# An antibody Fv against the acidic loop of DicA

The binder covers a short loop and the neighboring helices of the transcriptional repressor DicA from Aurantimicrobium. This surface is rich in acidic and polar side chains, with a few arginines and hydrophobic residues among them.

Target sequence: MDSLASAAAQILGSRLRERRESLDLSQEDVAHMSAMHVSNYGKIERGKANPNLHTLLRIASVLEIDPGVLIAGLSGDMVTKRPHKLTAAELIKARQG

Starting antibody Fv: VH: QVQLQESGPGLVKPSETLSLTCTVSGFSVSDYRLHWVRQAPGKGLEWLGVIFPSGLTRYNTPFTSRLTISVDTSKNQFSLKLSSVTAADTAVYYCARSANTALDHWGQGTLVTVSS VL: EIVLTQSPDFQSVTPKEKVTITCRASQSVDGDLHWYQQKPDQSPKLLIKHTSTLASGIPSRFSGSGSGTDFTLTINSLEAEDAATYYCQQSFSSLLTFGQGTKLEIK

All structures and binding outcomes here are computational estimates, and none has been measured. Binder positions carry H: for the heavy chain or L: for the light chain, and target residues have no prefix. Numbering is sequential along each chain and follows no antibody scheme.

The target loop runs from D24 to S26, with R20 and E21 on one side and Q27, E28 and D29 on the other. Each trial makes one replacement in the template, meaning the best design so far, and is judged against it.

## CDR-H3 and CDR-L3 on either side of the loop

What does N to L at position H:100 do? It is predicted to be damaging. In the template, this CDR-H3 asparagine rests against E21, and their backbones share a hydrogen bond. The leucine variant cannot be placed reliably on the target. Leucine is similar in size but nonpolar, so it may be a poor neighbor for the glutamate.

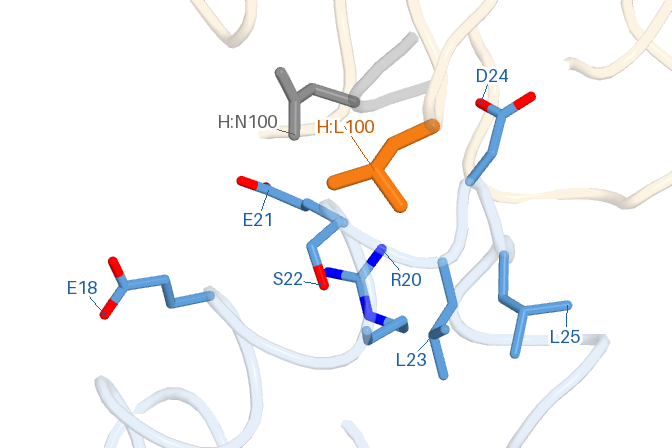
N to L at H:100, overlaid on the template's pose, with the old side chain gray, the new one orange, and target residues including E21, S22 and D24 blue. Only one of the repeated predictions is pictured each time, with dashes for its possible hydrogen bonds; the discussion ignores those that don't recur across predictions.

How does F to S at position L:92 fare? It comes out behind in the prediction. The CDR-L3 phenylalanine lies against Q27 and V38 and makes a backbone hydrogen bond with E28. With serine, the modelled binding arrangement is uncertain, plausibly because so small a side chain cannot cover the same surface.

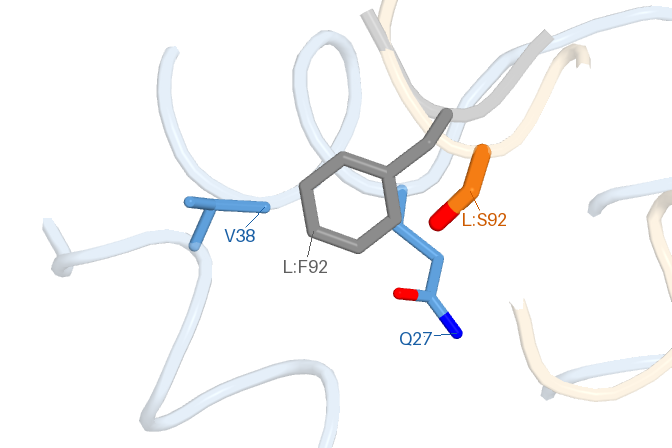
F to S at L:92, beside target Q27 and V38.

What about S to Y at position L:94? This is computed to be unfavorable. The serine hydrogen-bonds to E28 and D29, and its backbone also bonds to E28. Tyrosine yields no dependable pose. It keeps a hydroxyl, but on a bulky ring that probably carries it too far out for those bonds.

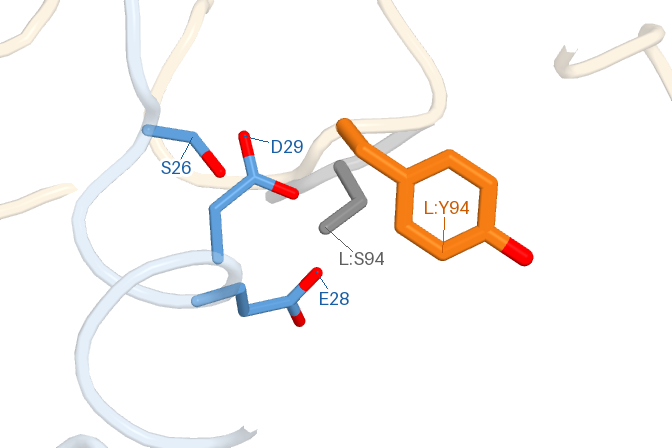
S to Y at L:94, with target S26, E28 and D29.

What follows from S to N at position H:98? The variant is inferior by the score. The serine forms a hydrogen bond with D24, whereas the asparagine variant has no well-defined placement. An amide can also donate a hydrogen bond, so the difficulty may lie in its length and geometry.

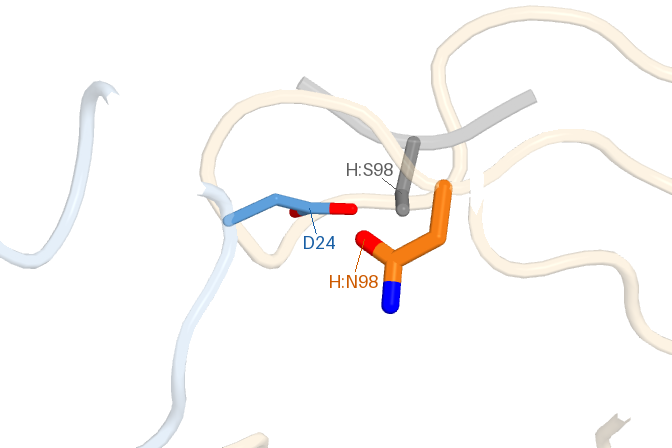
S to N at H:98, next to target D24.

How does N to R at position H:100 compare? It is expected to hurt. The asparagine's contacts with E21 give way to an uncertain model of the complex. Although a positive charge looks suited to an acidic surface, both arginine and leucine fall behind here, suggesting a preference for a compact polar residue.

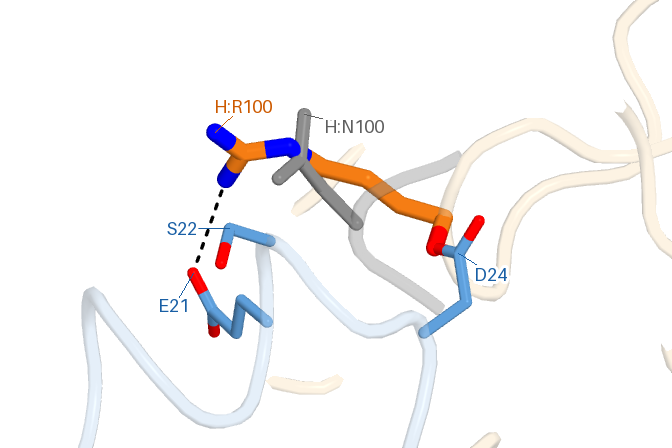
N to R at H:100, near target E21, S22 and D24.

What happens with S to T at position H:98? It is predicted to be tolerated, ranking about level with the template. Threonine keeps the hydrogen bond to D24, presumably because its hydroxyl sits as close to the backbone as serine's does. The extra methyl group brings no evident gain, and the template retains serine.

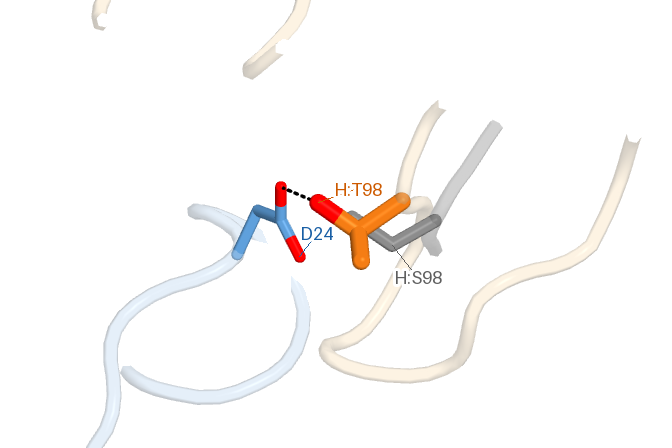
S to T at H:98, with target D24.

What is the effect of T to Y at position H:101? It is computed to be unfavorable. The threonine nestles against D24 and L25 while its backbone hydrogen-bonds to D24. No trustworthy pose emerges with tyrosine, whose ring may be too large for such a close approach to the loop.

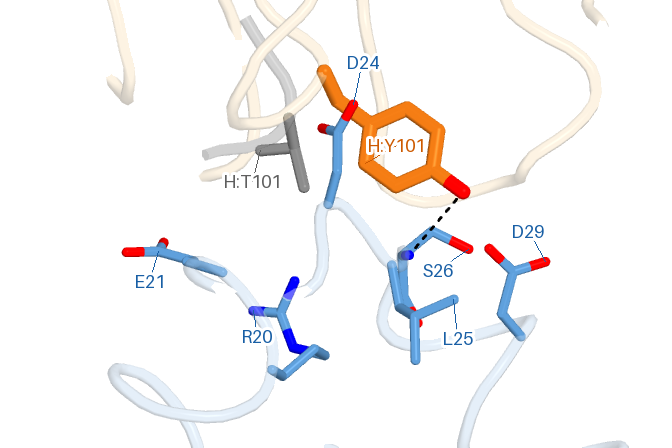
T to Y at H:101, among target residues including D24, L25 and S26.

And S to H at position H:98? This replacement is predicted to be damaging. The serine's bond to D24 has no clear counterpart, since the histidine variant is not placed with confidence. Taken together, asparagine, threonine and histidine suggest that this position favors a short side chain with a hydroxyl.

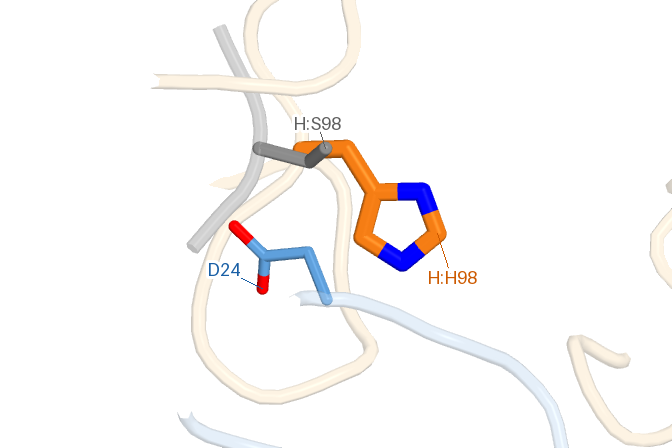
S to H at H:98, alongside target D24.

## CDR-L3 along Q27, E28 and D29

What does L to P at position L:95 do? It comes out behind in the prediction. The leucine only grazes E28, so direct contacts do not explain why the proline variant lacks a reliable pose. Proline restricts the backbone and might reshape the adjoining stretch of CDR-L3.

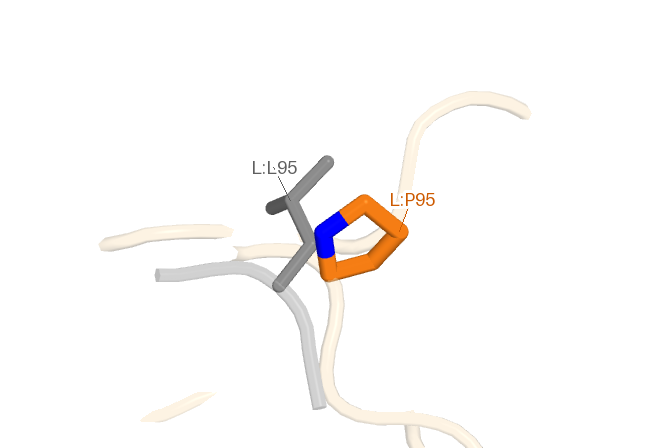
L to P at L:95, overlaid on the template's pose, with no target residue near enough to draw.

How does F to I at position L:92 turn out? It is inferior by the score. Isoleucine is hydrophobic too, yet the phenylalanine's fit against Q27 and V38 gives way to an ill-defined complex. With serine also behind, the broad, flat shape of the ring seems to matter.

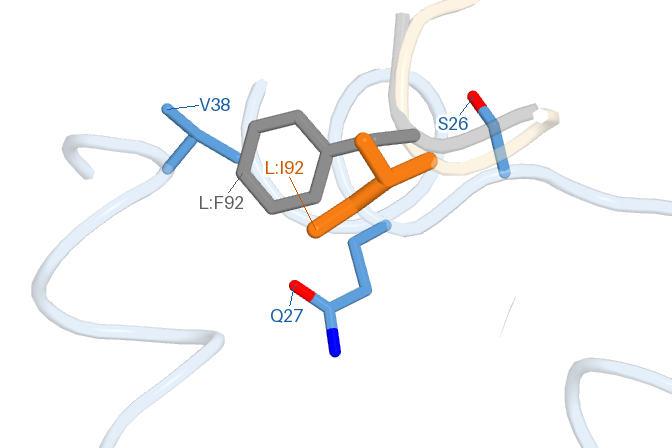
F to I at L:92, with target S26, Q27 and V38.

What comes of S to H at position L:93? It is expected to hurt. The serine hydrogen-bonds to E28, while the histidine model is too uncertain to assign contacts. The larger ring may be unable to present a donor at the same spot.

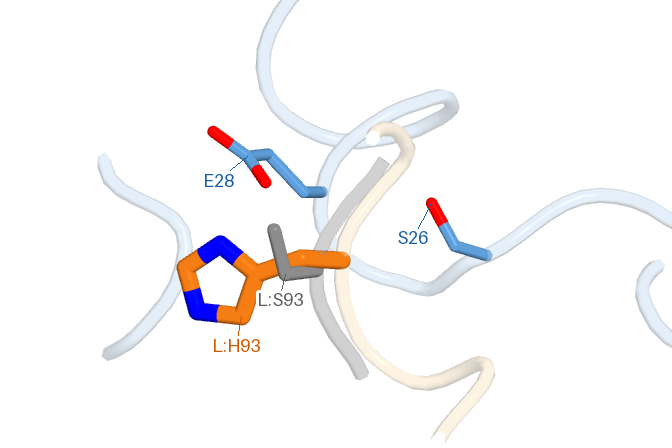
S to H at L:93, beside target S26 and E28.

Where does S to K at position L:94 rank? It comes out behind in the prediction. Lysine could in principle pair with E28 or D29, but no convincing arrangement takes the place of the serine's hydrogen bonds to them. As with tyrosine, size is a likely obstacle. The template is still the starting design.

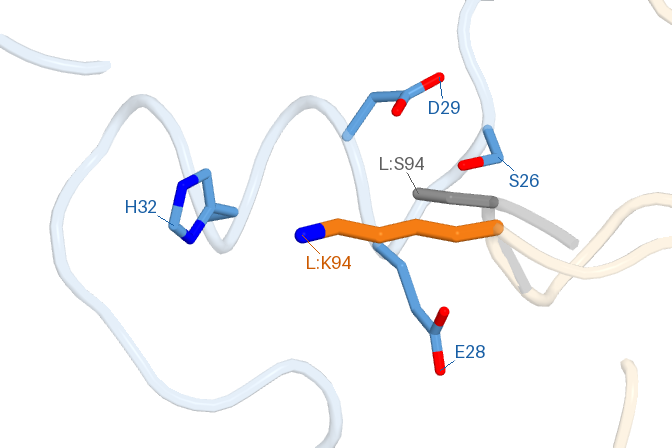
S to K at L:94, near target S26, E28, D29 and H32.

## CDR-H1 and CDR-L3 around D24 and D29

What happens with R to N at position H:33? It is predicted to be highly advantageous, and the variant becomes the template. The CDR-H1 arginine lies against D24, hydrogen-bonds to its backbone and forms a salt bridge with D29. Asparagine gives up the salt bridge, keeps both D24 contacts and adds a hydrogen bond to the D24 side chain. The short amide appears to fit the loop better, and the lost bridge may cost little because H:R58 also pairs with D29.

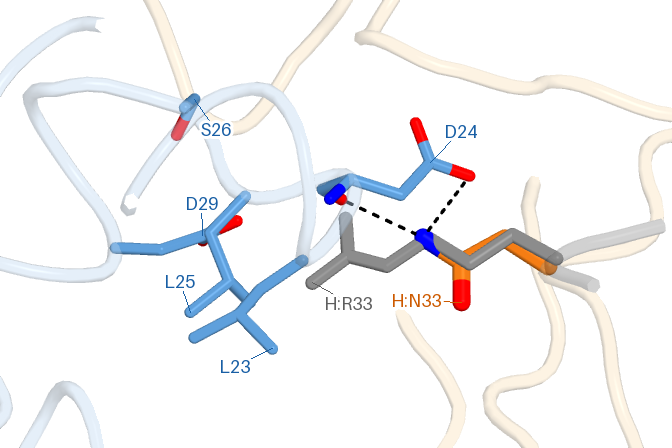
R to N at H:33, with target L23, D24, L25, S26 and D29.

How does S to I at position L:94 fare in this template? It is computed to be strongly unfavorable. Here the serine touches E28, bonds to it through the backbone and hydrogen-bonds to D29. The isoleucine variant has no settled pose, and its branched side chain cannot hydrogen-bond. Aromatic, charged and aliphatic replacements all fall behind, which points to a need for something small and polar.

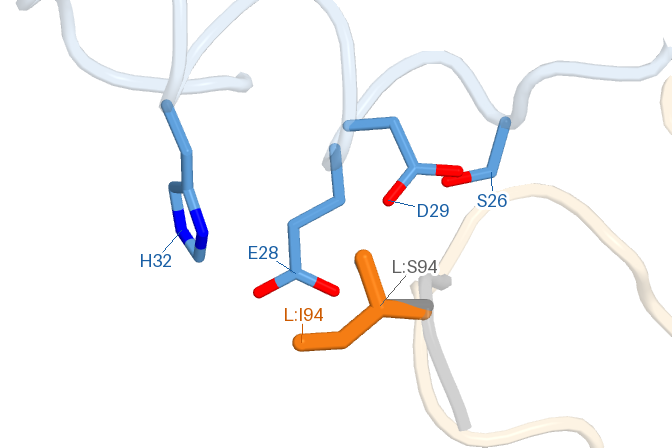
S to I at L:94, facing target S26, E28, D29 and H32.

## CDR-L1 near R20 and Q27

What does G to T at position L:31 do? It is superior by the score and is carried into the template alongside H:N33. Neither glycine nor threonine makes a steady contact with the target, so contacts do not explain the gain. One possibility is that threonine stiffens the loop between L:D30 and L:D32, which both reach the target.

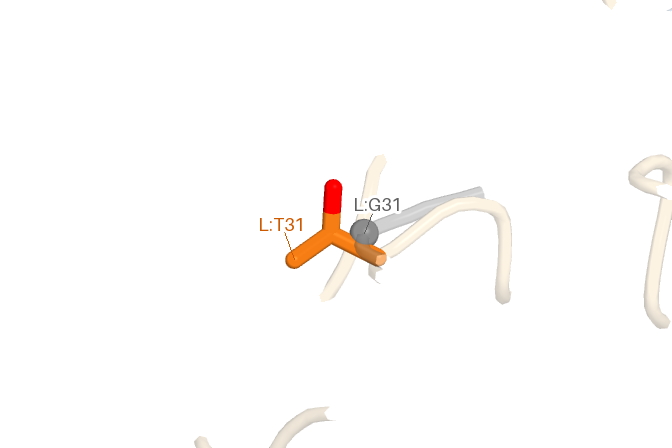
G to T at L:31, with no target residue close enough to show.

What follows from D to S at position L:32? It is predicted to be severely damaging, and the template keeps aspartate. That aspartate forms a salt bridge with R20 and a hydrogen bond with Q27, though it sits near the like charge of E21. Serine makes no lasting target contact. Elsewhere, H:T101 gains contact with L25 and L:D30 with Q27, but neither this nor any relief of repulsion seems to offset the lost bonds.

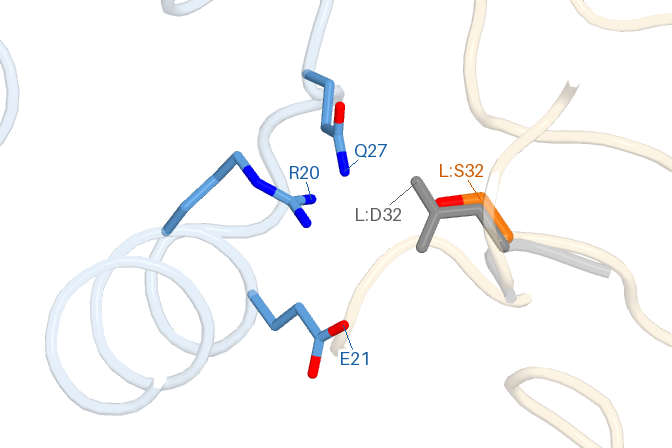
D to S at L:32, with target R20, E21 and Q27.

## The whole interface

The best design combines R to N at position H:33 with G to T at position L:31. It comes out far ahead of the start in the prediction, and its interface is modelled with confidence.

Final sequence: VH: QVQLQESGPGLVKPSETLSLTCTVSGFSVSDYNLHWVRQAPGKGLEWLGVIFPSGLTRYNTPFTSRLTISVDTSKNQFSLKLSSVTAADTAVYYCARSANTALDHWGQGTLVTVSS VL: EIVLTQSPDFQSVTPKEKVTITCRASQSVDTDLHWYQQKPDQSPKLLIKHTSTLASGIPSRFSGSGSGTDFTLTINSLEAEDAATYYCQQSFSSLLTFGQGTKLEIK

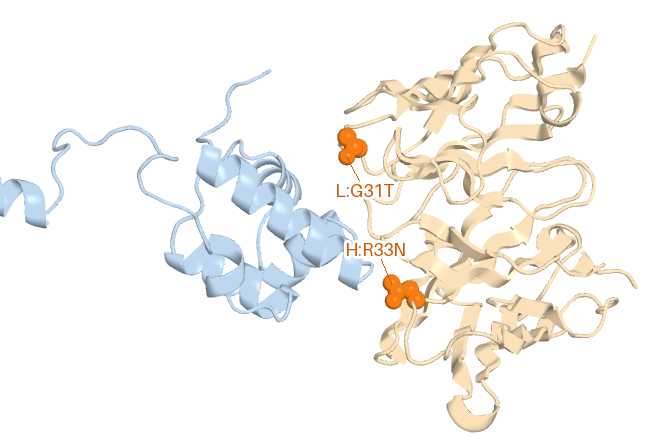
The final complex, with the target pale blue, the binder pale orange and the side chains that differ from the start as orange spheres.

The predictions favor a binder that surrounds D24 with short polar residues: an amide at H:33, serine or threonine at H:98, and a compact threonine at H:101 that bonds through its backbone. E28 and D29 are likewise best met by serines at L:93 and L:94. Phenylalanine is preferred at L:92, where it covers Q27 and V38.

Charge appears in specific modelled pairs: L:D32 with R20, L:D30 with R46, and H:R58 with D29. Only the first is tested by a replacement, and the hydrogen bond from L:H50 to E21 is also untested. Threonine at L:31, leucine at L:95 and asparagine at H:100 are favored over the alternatives tried, although none is a main contact in the final model.

The predictions argue against putting long or bulky side chains in place of the small hydrogen-bonding ones, removing the L:92 ring or the L:32 carboxylate, and introducing proline at L:95. They also give no support to choosing a positive residue simply because the surface is acidic: at H:33, H:100 and L:94, a short, neutral, polar side chain ranks above the arginine or lysine.